Client: My target is the flagellar assembly protein FliW from Micrococcaceae, or possibly one domain of it: MSRKLIPSSALPGFPQAQTLELCAVDGAPGLFALSSPEAPSLRWFVLETAVHLPHYTPQFSEDHLAAVGRPAQNARLVLAVVNTADQRPSANLFAPLLVNDDTGQCAQVLLESQDWPLRHDLSA

My starting design is a 93-residue minibinder: MEQRIKNYRVRVREISEEELKRMIEELGGRPLYPFEVVPDPNNPYIFHGFLYHKGKYYAVTIEVLDKEKEIDLFEVQNVLARIIYEYFFMGFQ

Co-folded model of the target and the binder:
Amino acid sequence: MSRKLIPSSALPGFPQAQTLELCAVDGAPGLFALSSPEAPSLRWFVLETAVHLPHYTPQFSEDHLAAVGRPAQNARLVLAVVNTADQRPSANLFAPLLVNDDTGQCAQVLLESQDWPLRHDLSA
Amino acid sequence: MEQRIKNYRVRVREISEEELKRMIEELGGRPLYPFEVVPDPNNPYIFHGFLYHKGKYYAVTIEVLDKEKEIDLFEVQNVLARIIYEYFFMGFQ
């Protein structure tokens, strides 16, 4: 099960990607692999925050929403990127991937002044 | 721990931090990140990954069971990701 995403601007891990593929991980509800044909050796793993992080309540600015086609609240898919820097996985809650669930438009947005951590420990 | 996921046999074994460093060196300095799988240098149907959970390190071995199919490295990586998910969200030890 996969779907196409359309980034509104370059993502750091996929600087030349025109489209991304978001693939469900079998046996792991709310975990997805994010990849692109332009970077075939590189994948992010992302967590659906509504499923796995019930205390995570990010607020999106109009600029954030405009970047992804102003989805209604029930069409906002919020994905936390899992850290790829060491063997201790953590979720980036400071800069989630905001997805318009209706259109596939997406952007990684910065939640400045909201006090969410860059490295929320998933191993505790 | 051992389980079968689709075309793969998966074994998870607790290891020390010293053993983790030794195993990564033996695999050529890989993996560099938590979801990376590394092919075994002597067996093309075996892949290695690692995870850290609640103060313990684990080595994950993924064996490809259907040797007639072309190996799909993304599928192997998804198997590792599922194992890591089970430890973090399903209460596995």

Where does it sit?

Consultant: All structures and outcomes here are computed, not measured. The binder's second helix lies across the target's F45, L31 and L47, with the charged target residues D26 and R43 alongside. Binder loops and strand 3 reach the target around T84 to P89 and at S123. Each mutant is compared with the template, meaning the best design so far.

Client: Is Q77->E likely to hurt the interaction?

Consultant: No, it is predicted to stay about the same. Q77, in helix 2, hydrogen-bonds to the target's R43 and rests against its F45. Glutamate makes a salt bridge to R43 but loses the packing, perhaps an even trade. The template keeps Q77.

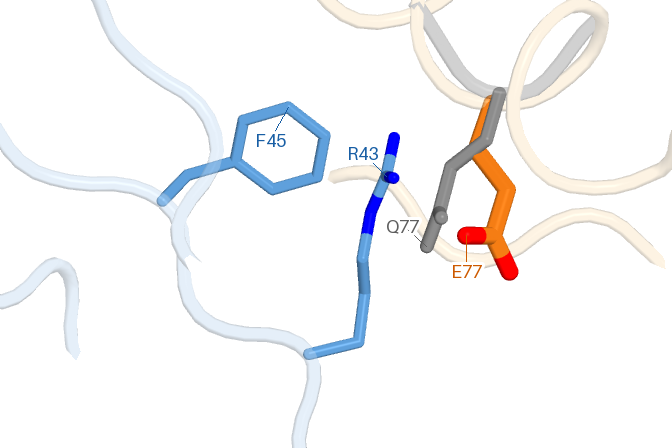
Q77->E beside target R43 and F45, with the old side chain gray, the new one orange and target residues blue. Each close-up shows one of several predicted models, with close polar atoms joined by dashes; the discussion ignores those that don't recur across predictions.

Client: Predict the effect of R82->S on complex formation.

Consultant: It is predicted to be disfavoured. R82, in helix 2, forms a salt bridge with target D26 and lies against G27. Serine only grazes that loop, probably because it has neither the reach nor the charge.

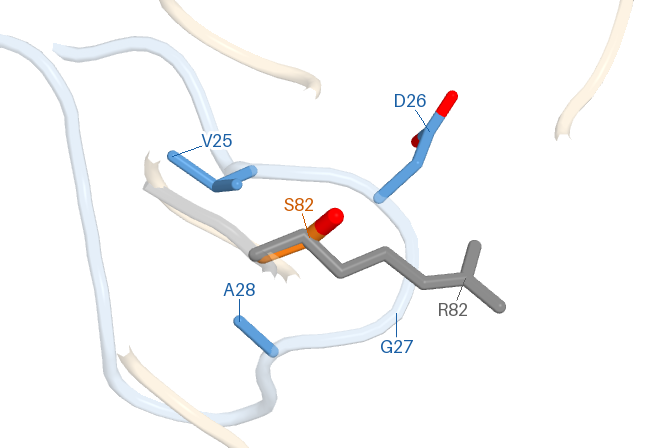
R82->S with target V25, D26, G27 and A28.

Client: Would K6->T/K54->M/N78->A bind better or worse than the template?

Consultant: Worse, by prediction. Binder loop position 6 only brushes target D26 either way, while loop position 54 loses its backbone hydrogen bond with target S123. A78 meets target F45, but both it and the binder's Q77 now lack hydrogen bonds to target R43. Those losses may explain the result, though no single edit can be blamed.

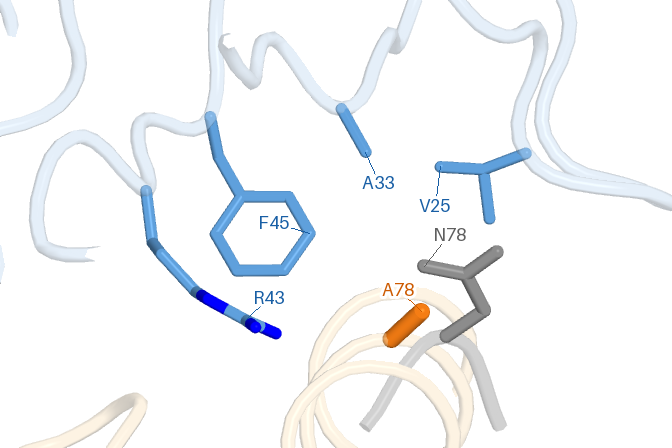
N78->A with target V25, A33, R43 and F45.

Client: What happens to binding with L51->F?

Consultant: It is predicted to improve, and this becomes the template. L51, in strand 3, has no lasting contact with the target, and phenylalanine only skims target Q87. The contacts don't explain the gain; the larger ring might improve the binder's own packing.

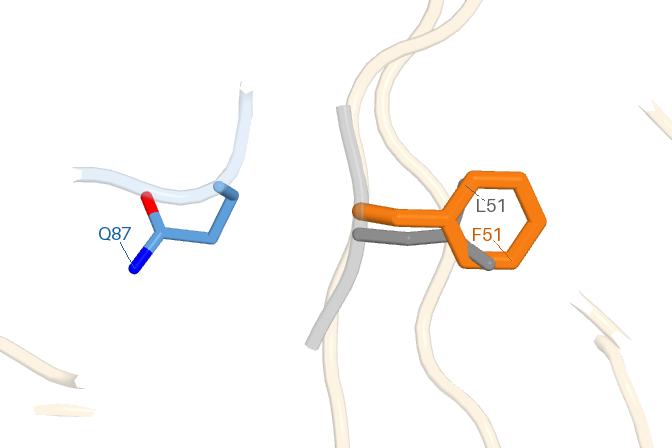
L51->F near target Q87.

Client: Does Q77->Y leave binding intact?

Consultant: No, it is expected to impair it. Glutamine's hydrogen bond to target R43 and its packing against F45 give way to glancing contacts. Since glutamate is tolerated, this spot seems to suit a slim polar side chain better than a bulky ring.

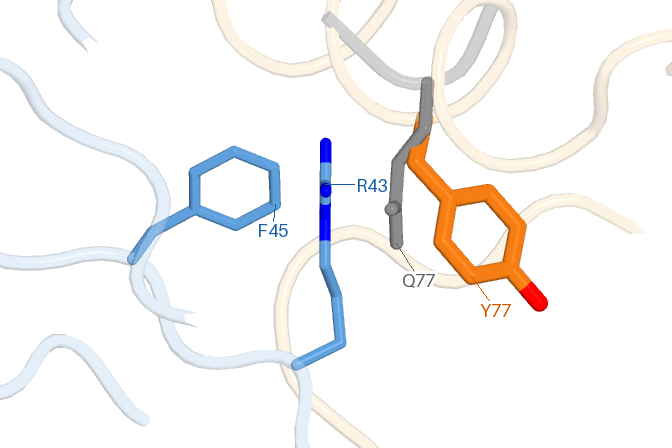
Q77->Y with target R43 and F45.

Client: Is F35->Y likely to hurt the interaction?

Consultant: Yes, the prediction is that it does. Either ring at this binder loop position sits against target F45 and V82, and the binder's H53 and K54 even gain contacts with target S123. The contacts give no clear cause, but a hydroxyl may be costly on that nonpolar patch.

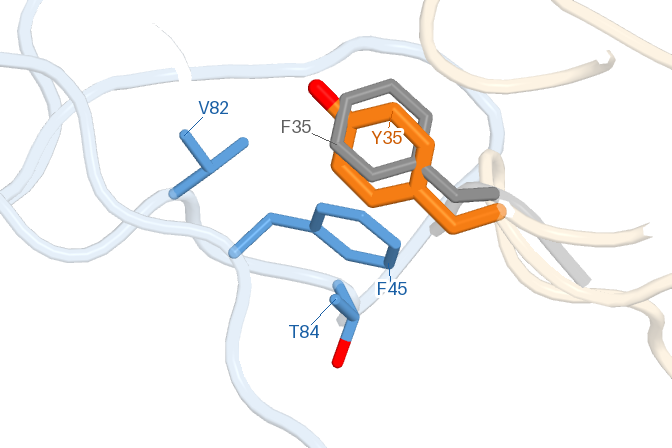
F35->Y with target F45, V82 and T84.

Client: What do you predict for complex formation with F50->N?

Consultant: It is predicted to be about unaffected. Both side chains, on strand 3, merely brush target Q87, so the interface probably depends little on this ring. The template keeps F50.

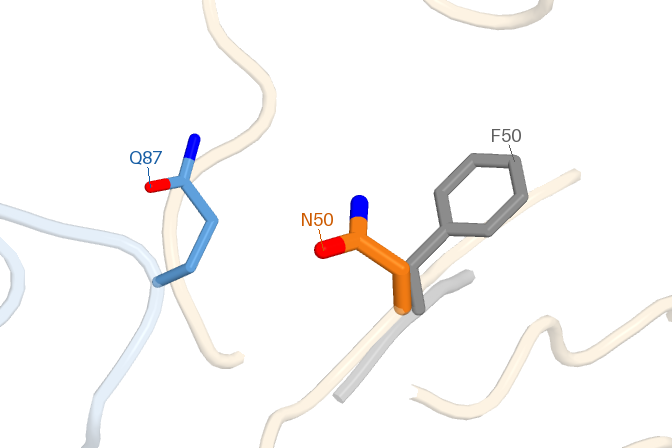
F50->N near target Q87.

Client: Would N78->E/Y85->I/F88->L bind better or worse?

Consultant: Worse than the template, as modelled. All three lie in helix 2. Y85 nestles among target A28, P29, L31 and H52, hydrogen-bonding to H52 and the P29 backbone. Isoleucine reaches target L31 and L47 but makes neither bond. E78 lies against target F45 instead of bonding to R43, while L88 keeps phenylalanine's partners. The lost polar contacts are plausible causes, but this mutant cannot separate them.

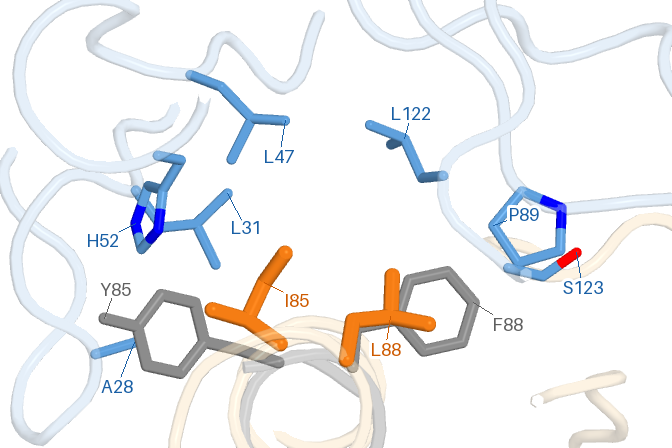
Y85->I/F88->L with target A28, L31, L47, H52, P89, L122 and S123.

Client: What happens if we go with L20->S/Y33->K/N78->D?

Consultant: Predicted binding improves, and all three edits join the template. D78 turns the hydrogen bond with target R43 into a salt bridge and also meets V25. S20 in helix 1 and K33 in a loop only graze target Q87 and T84, respectively, while the binder's I24 and Y52 settle against Q87. Aspartate may place its charge better than the longer glutamate, though the credit belongs to the set.

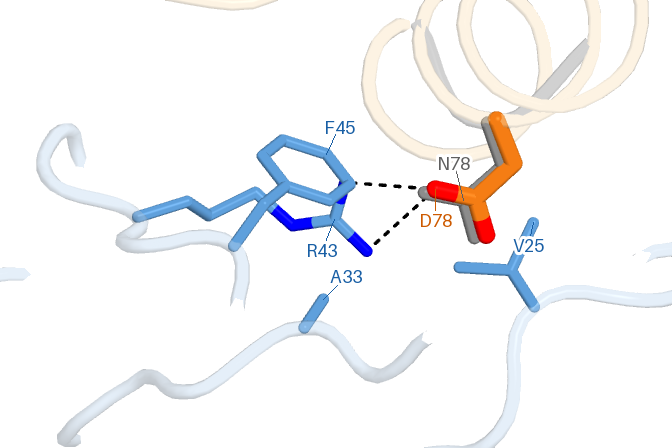
N78->D with target V25, A33, R43 and F45.

Client: Does K6->R/Y57->L/F74->V leave binding intact?

Consultant: No, computed binding suffers. In this template, K6 both packs against target D26 and forms a salt bridge with it; arginine keeps only the bridge. Position 57, in strand 4, stays marginal. V74, in helix 2, still meets target R43, though it offers less surface than a ring. The binder's I24 and P34 also lose or change partners, so the cause is uncertain.

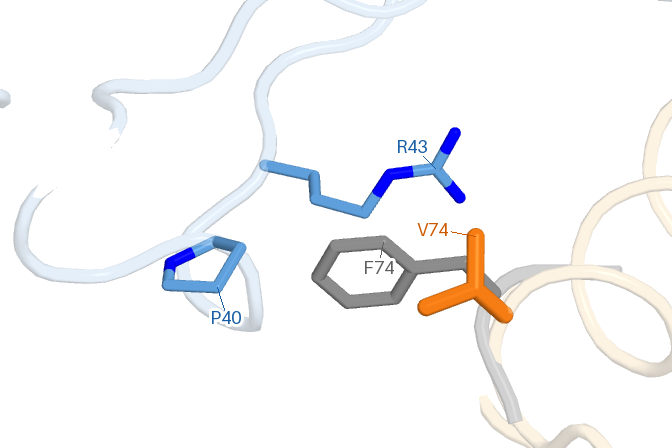
F74->V with target P40 and R43.

Client: Is F74->D/R82->H/F89->Q likely to hurt?

Consultant: Yes, it is predicted to. D74 adds a salt bridge to target R43, but H82 swaps the bridge with target D26 for a hydrogen bond to its backbone. Further along helix 2, Q89 gives up phenylalanine's packing against target L47 and H52. Together, the losses seem to outweigh the new charge pair.

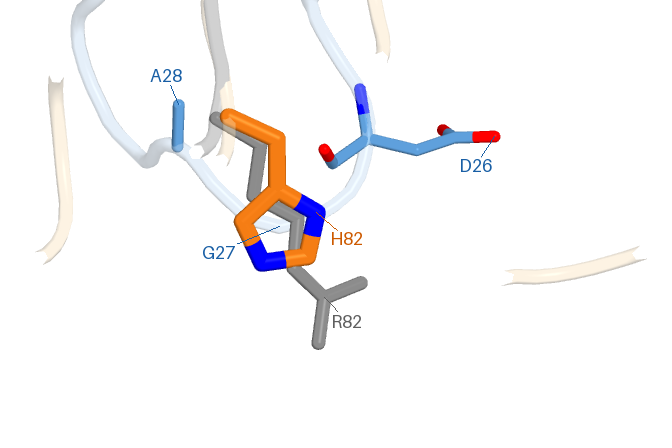
R82->H with target D26, G27 and A28.

Client: Predict how F50->S/Y57->A/R82->K affects complex formation.

Consultant: It is expected to be disfavoured. K82 stays against target G27 but loses the salt bridge to D26, suggesting that positive charge alone cannot replace arginine's longer, forked tip. The binder's F50 and Y57 hardly reach the target, but removing both rings could also unsettle its sheet.

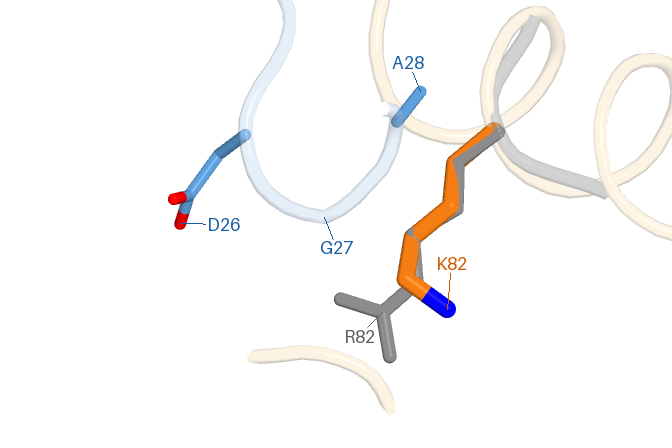
R82->K with target D26, G27 and A28.

Client: Would D78->M bind better or worse than the template?

Consultant: Worse, according to the prediction. Methionine finds target A33 and F45 but abandons V25 and the salt bridge to R43. The binder's K6 also loses its bridge to target D26. This single edit supports the idea that aspartate's charge pairing is worth more here than nonpolar bulk.

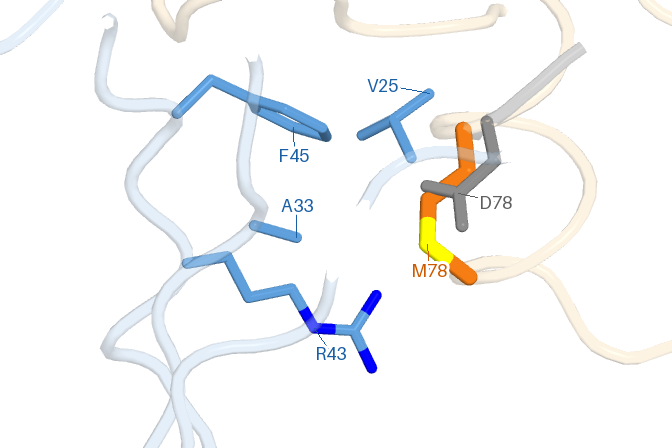
D78->M with target V25, A33, R43 and F45.

Client: What happens to binding with F74->Q/R82->K/F88->E?

Consultant: Modelled binding gets weaker. Q74 still leans on target R43, and K82 again misses the bridge to target D26. E88 hydrogen-bonds to the backbone of target S123, but leaves P89 and puts a charge beside the nonpolar L122. Any of these edits could contribute.

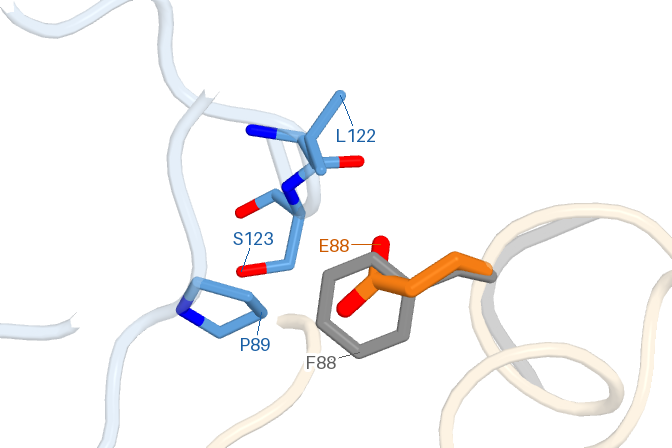
F88->E with target P89, L122 and S123.

Client: Does F88->L alone leave binding intact?

Consultant: Yes, and it is predicted to improve it, so L88 enters the template. Both residues contact target P89, L122 and S123, leaving the gain unexplained, although leucine may fit more comfortably. This suggests that the earlier mutant containing L88 suffers from its other edits, with the caveat that the template differs.

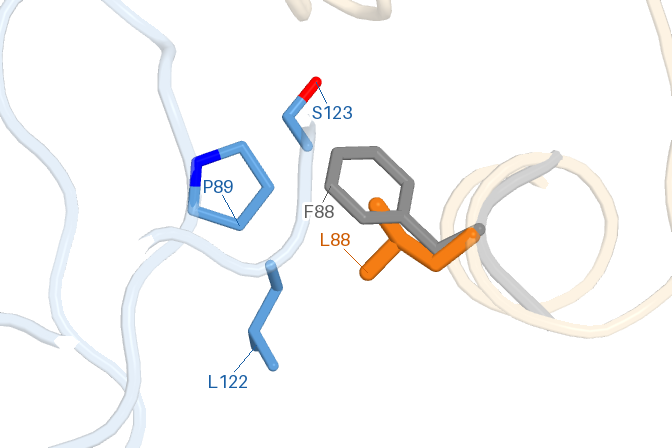
F88->L with target P89, L122 and S123.

Client: Is A81->N likely to hurt the interaction?

Consultant: Yes, and the predicted loss is large. A81, in helix 2, sits against target F45. Asparagine does too, but the binder's D78 loses its contact with target V25. A larger, polar group probably crowds this close approach and sheds water without a compensating hydrogen bond.

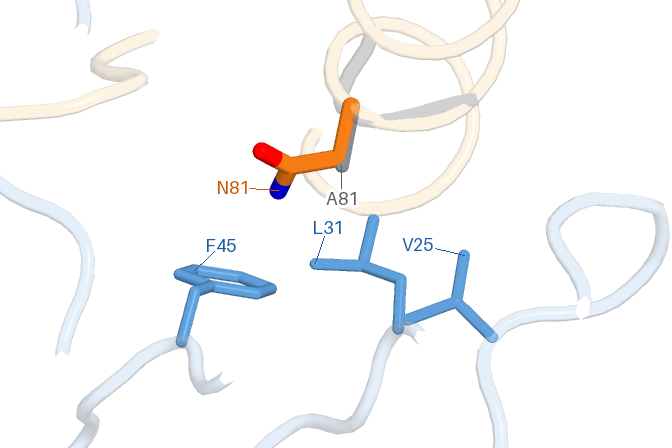
A81->N with target V25, L31 and F45.

Client: Which design is best overall?

Consultant: The one carrying L20->S/Y33->K/L51->F/N78->D/F88->L. It ranks far above the start in predicted binding, with a confidently modelled interface: MEQRIKNYRVRVREISEEESKRMIEELGGRPLKPFEVVPDPNNPYIFHGFFYHKGKYYAVTIEVLDKEKEIDLFEVQDVLARIIYEYLFMGFQ

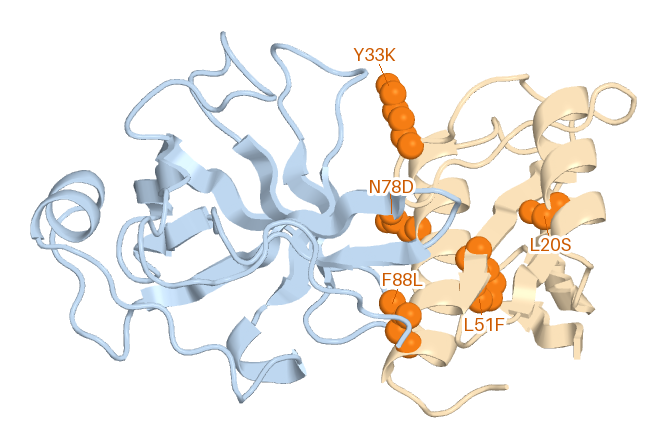
The final complex, with the target pale blue, the binder pale orange and side chains that differ from the start as orange spheres.

Client: So what does this target want from a binder?

Consultant: The predictions favour a helix with a snug nonpolar face. That means a small A81 against target F45, L88 against target P89 and L122, and F89 against target L47 and H52. The binder's Y85 adds both packing and hydrogen bonds at target P29 and H52, and its loop residue F35 covers target F45 and V82. F51 is favoured too, despite little direct contact.

Around that face, they favour R82 paired with target D26, and D78 plus glutamine or glutamate at 77 facing target R43, with F74 alongside. Support for F74, Y85 and F89 is less direct, since it comes from contacts and combined edits.

Above all, they argue against asparagine at 81, and by inference other large or polar residues there. They also disfavour tyrosine at 35 or 77, methionine at 78, and replacements at 82 that give up the salt bridge.